# A minibinder against Wickerhamomyces ADP-ribose 1''-phosphate phosphatase

Target phosphatase: MSINYIKGDLLKLLKSPIQKYILHSCNCLGSWGGGFAYQLSNRYPQARQAYERYCSDNTNTLGTAILIPSDDHKYQIICLFTSMGGGGLQDSPNEILKNTEKALNHLKTKIDEDSEIHMPMINSGIFRTPWEDTTNILQKFNYKYNVYVL

Starting binder and first baseline: MSSEEFFKEIRYRALQILHRKIREIRRTLDGEEAEKREQKLEENFSPILKIIREAIETGDFEEIYDALKTAKTDEEYIEAIQKIFEKYKKKQ

Here is the predicted structure of the unmutated complex.
Amino acid sequence: MSINYIKGDLLKLLKSPIQKYILHSCNCLGSWGGGFAYQLSNRYPQARQAYERYCSDNTNTLGTAILIPSDDHKYQIICLFTSMGGGGLQDSPNEILKNTEKALNHLKTKIDEDSEIHMPMINSGIFRTPWEDTTNILQKFNYKYNVYVL
Amino acid sequence: MSSEEFFKEIRYRALQILHRKIREIRRTLDGEEAEKREQKLEENFSPILKIIREAIETGDFEEIYDALKTAKTDEEYIEAIQKIFEKYKKKQ
């Protein structure tokens, strides 16, 4: 397990399919959030549609993970369902942390335990959890995390 | 039951109802029209839940509890939530 910090825009810095996995947090309503989720949806509109269809077709997704191929087929987008709602309807910080851990545990059934993951600083912000709380959860798993900080 | 636990229960049921409504919108509409309906629905829920939280913390916990406990359907639950919202909105 490792957590490596990279300064820059994740979507501009990824160049090769070898960098296989992009991870982000999402809500169960299938509604768009801001920040990285918005950038991801603009870059890969078909993946956005697949996420929306999944939420429309499935209930009880909180605390689970899915993989959606990027539009160019270079990457697998890992969606962690960490909150019921988004934006002003997002769950409490403690519930988001609990469901982040559950979703990462579910992810173990879908990718190799030592997989390299590329991600933003999930669950961060003024009214969200301190990044340290999220890193305490990430350290429970054996992935190689690359966290992109602008 | 604490007021915090009670609000979490209310919030959970309200968001389950919202999810069912979003799924219904997506079955019957698509594209920009669906997105606008969903956004409006979400915008309506957020301030209601905020007022309900405040009402539980500062108002009559037992009255609110009884009103919501007797609601059996999504429609009855939303109606009860809306009545509480209107009552406590006027006090602000």

All structures and binding effects were predicted by computation, not measured.

## The helices facing target L29 and L89

The first design changed R to K at position 11, L to I at 15 and L to F at 49. R11 had hydrogen-bonded to the target's L89 and Q90 backbone and paired with its D91; L15 had contacted target M84 and L89, which L49 grazed. Predicted binding was far weaker, and no reliable pose emerged to explain why.

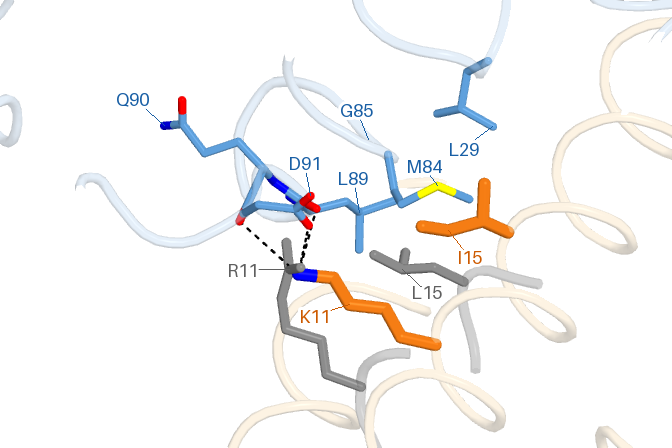
Mutations to K11 and I15 near target M84, L89 and D91, with old side chains gray, new ones orange and target residues blue. Throughout, dashed lines are the polar contacts of just the one model drawn; the text goes by what most predictions agree on, which may be fewer bonds.

Next came L to W at position 15, L to V at 18 and R to M at 26. The leucines had contacted target M84, L89 and L29, and R26 the backbone of target G30 and E52. With these mutations, the binder was expected to bind far worse. Its placement was uncertain, but methionine could not have replaced arginine's hydrogen bonds.

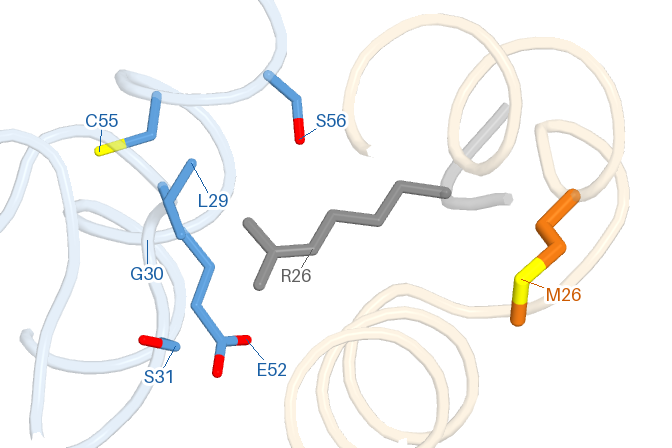
R to M at position 26, overlaid on the baseline pose near target G30 and E52.

Another design combined R to K at position 11, L to V at 15, L to N at 18 and F to Y at 45, where F45 had rested against target L89. Predicted binding fell sharply. No dependable pose resulted; reduced hydrophobic contact may have contributed.

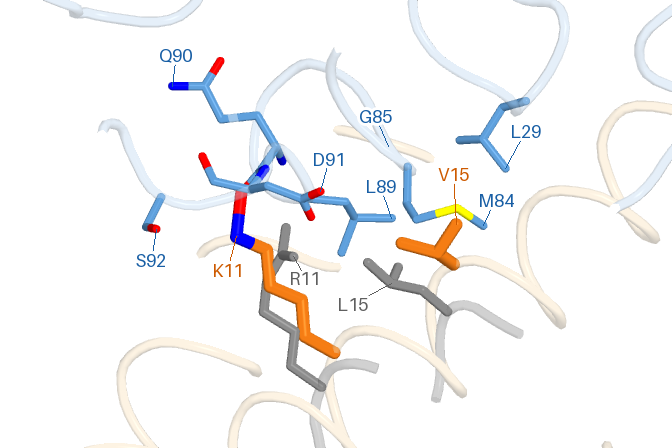
Mutations to K11 and V15 near target M84, L89 and D91.

## The edge beside target M84

Y to T at position 12 replaced a residue without steady target contact. The computed verdict was a gain, making this the baseline. T12 brushed target M84, suggesting that a small side chain fitted this edge better.

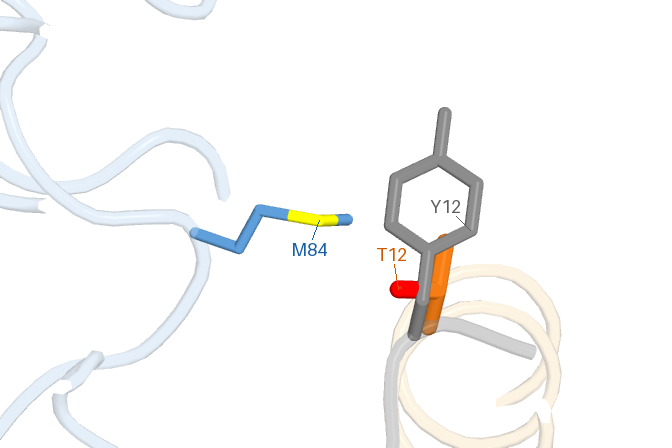
Y to T at position 12 beside target M84.

T to L at position 12 then altered that light contact. This variant was predicted to bind far less tightly. Leucine made no lasting contact; like tyrosine, it was perhaps too large to settle there.

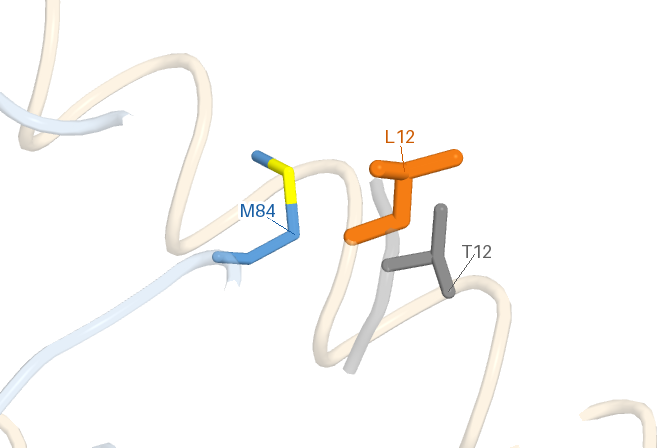
T to L at position 12 beside target M84.

## Helix 2 and the patch around target L29

G to Q at position 31 and E to I at 38, both previously without steady contacts, accompanied F to Y at 45, beside target L89. The binder was expected to bind better and became the baseline. Q31 hydrogen-bonded to target Q49, I38 grazed target S31, Y45 retained the packing, and R26 gained a salt bridge to target E52. The added polar contacts plausibly helped, though no mutation was isolated.

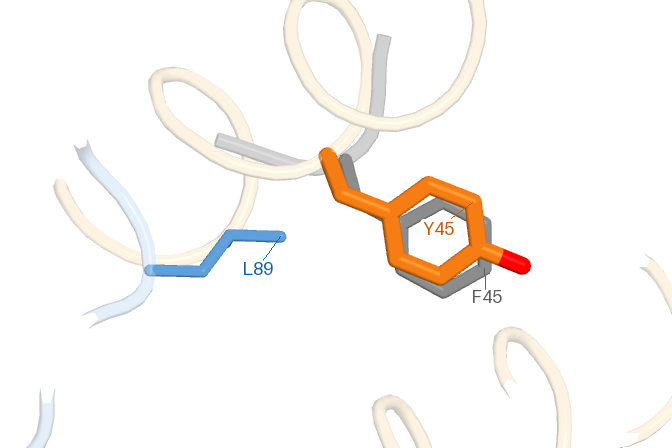
F to Y at position 45 beside target L89.

The next design changed H to F at position 19, R to L at 23, E to Q at 42 and S to E at 46. The old residues had hydrogen-bonded to target C55, S56, S31 and G88, respectively. Modelled binding dropped steeply. All four replacements touched the target but lost those bonds, suggesting that packing could not substitute for them.

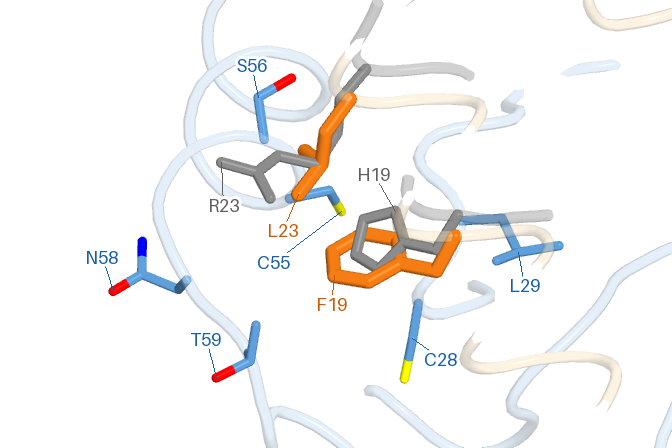
Mutations to F19 and L23 near target L29, C55 and S56.

L to I at position 18, H to V at 19 and E to N at 42 followed. L18 and H19 had lain against target L29, and E42 against target L89. The predicted result was a heavy loss. No pose was trustworthy; disrupting the H19 and E42 hydrogen bonds was a possible cause.

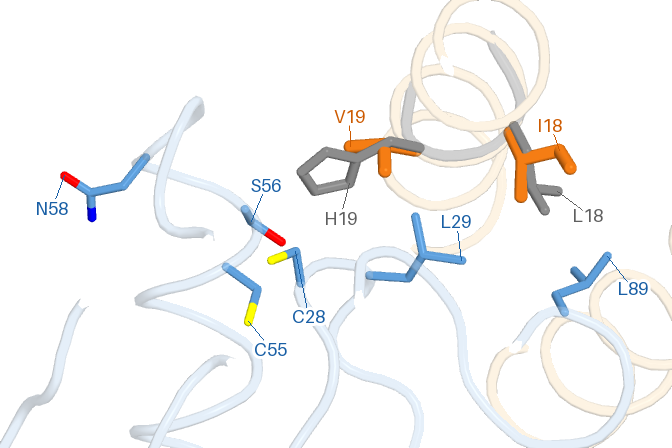
Mutations to I18 and V19, overlaid on the baseline pose near target L29 and C55.

## The target stretch from M84 to K98

K to N at position 8 joined R to I at 11 and L to Y at 15. K8 and R11 had formed salt bridges with target E95 and D91, while L15 had contacted target M84 and L89. This variant was predicted to bind far more weakly. It could not be placed reliably, perhaps because both acids lost their partners.

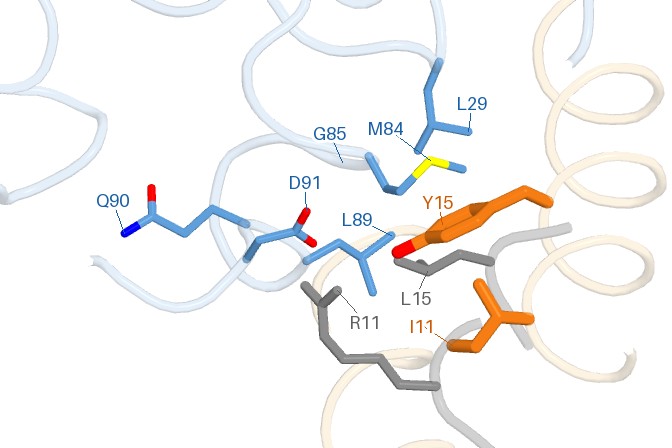
Mutations to I11 and Y15 near target M84, L89 and D91.

Another design changed K to A at position 8, L to N at 15, Q to E at 16 and E to D at 35. K8 had paired with target E95 but sat near the target's like-charged K98. L15 had touched target M84 and L89, Q16 nothing steadily, and E35 target R48. With these mutations, predicted binding improved, and all were carried forward.

N15 stayed against target M84 and hydrogen-bonded to the target's L89 backbone. A8 and E16 grazed the target, D35 kept its salt bridge, R11 gained one with target E95, and L49 settled against target L89. R11 and S46 lost backbone bonds. The new contacts and reduced repulsion may together have outweighed those losses.

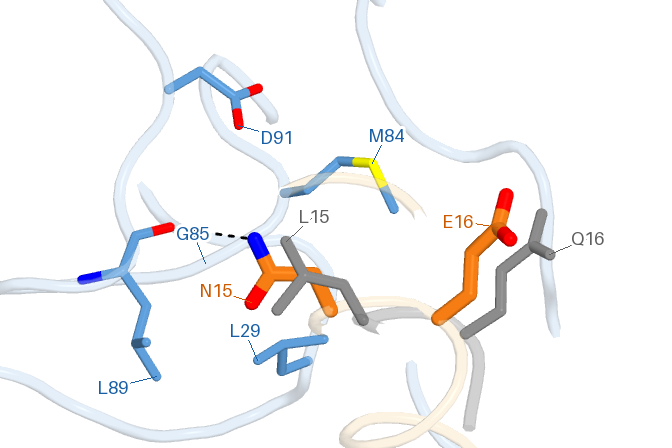
Mutations to N15 and E16 near target M84 and L89.

R to I at position 11, I to R at 22 and E to D at 42 came next. R11 had bridged target D91 and E95, I22 had touched target L29, and E42 had bonded to target S31. Computed binding plunged. No convincing pose remained; lost salt bridges and a charge beside leucine were plausible causes.

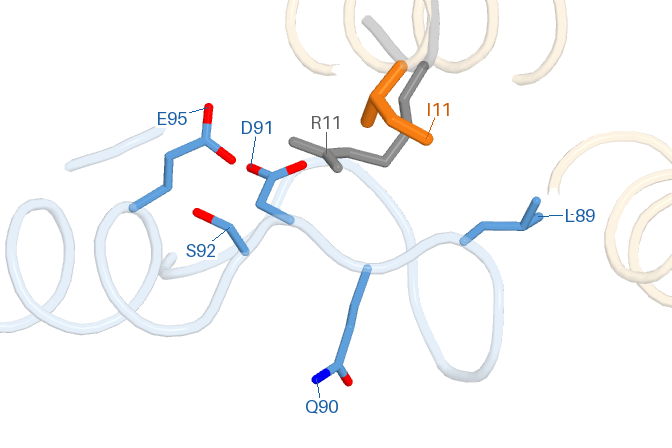
R to I at position 11, overlaid on the baseline pose near target D91 and E95.

L to F at position 49, against target L89, accompanied D to N at 60 and T to I at 73, loop sites without steady contacts. The predicted verdict was a large loss. F49 still met target L89, and R26 now lay near the target's like-charged R48, but the contacts offered no clear explanation.

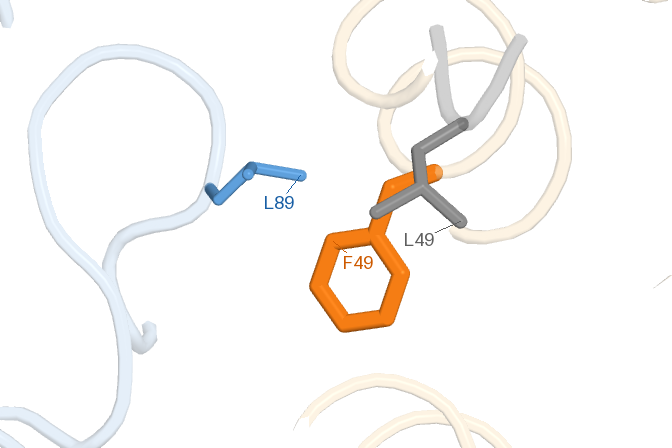
L to F at position 49 beside target L89.

## The charged flanks

R to E at position 11, R to K at 23 and E to D at 42 altered the partners of target D91 and E95, S56, and S31, respectively. The variant was predicted to bind far less tightly. Its pose was unresolved, but E11 probably repelled the target's acids.

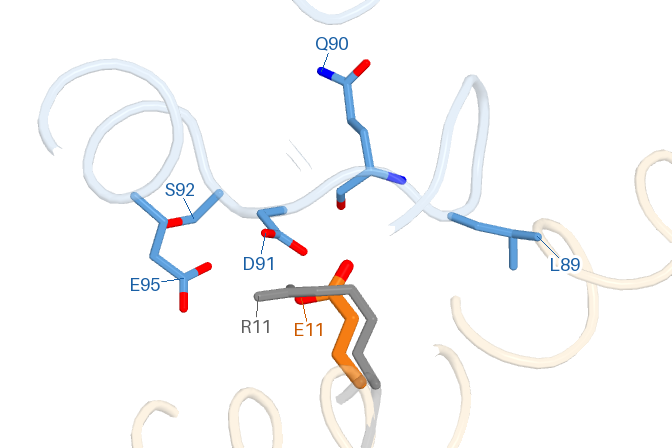
R to E at position 11, overlaid on the baseline pose near target D91 and E95.

Next came N to V at position 15, R to E at 26, Q to L at 31 and D to E at 35. The old residues had made polar contacts with target L89, G30, E52, Q49 and R48. So mutated, the binder was expected to bind far worse. No reliable placement emerged; lost hydrogen bonds and repulsion from target E52 were possible reasons.

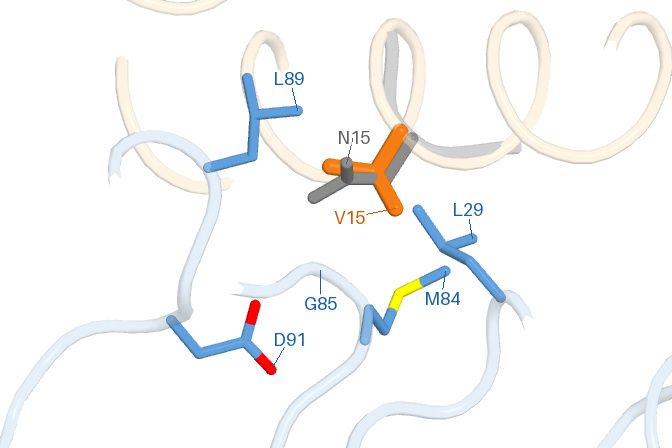
N to V at position 15, overlaid on the baseline pose near target M84 and L89.

A to I at position 8 joined H to I at 19, R to N at 26 and Q to L at 31. A8 had grazed target E95; the others had bonded to target C55, G30, E52 and Q49. Predicted binding fell sharply. The pose was uncertain, perhaps reflecting the loss of polar partners.

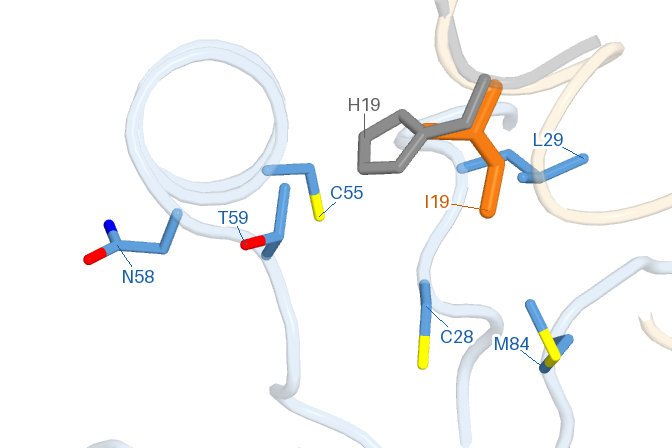
H to I at position 19, overlaid on the baseline pose near target L29 and C55.

## The whole interface

The best design carried A8, T12, N15, E16, Q31, D35, I38 and Y45. It had a confidently modelled interface and far better predicted binding than the start.

Final sequence: MSSEEFFAEIRTRANEILHRKIREIRRTLDQEEADKRIQKLEENYSPILKIIREAIETGDFEEIYDALKTAKTDEEYIEAIQKIFEKYKKKQ

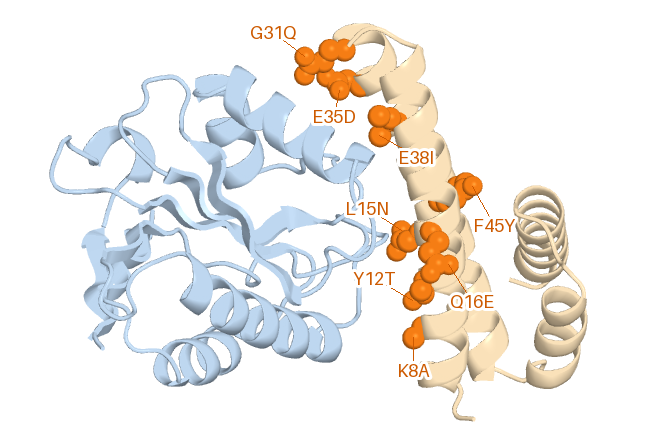
The final complex, with the target pale blue, the binder pale orange and mutated side chains as orange spheres.

The predictions favored arginines at binder positions 11 and 26, facing the target's acidic D91, E95 and E52. They favored hydrophobic cover for the target's leucines, with I22 on target L29 and L18 and L49 on target L89, and compact T12 and N15 beside target M84. Binder N15, H19, R23 and R26 supplied hydrogen bonds to the target backbone, while Q31, D35 and E42 engaged polar side chains.

They disfavored larger residues at position 12, and combinations that removed the arginines or traded hydrogen bonds for hydrophobic contact. Because only position 12 was varied alone, the other preferences remained inferences from grouped mutations.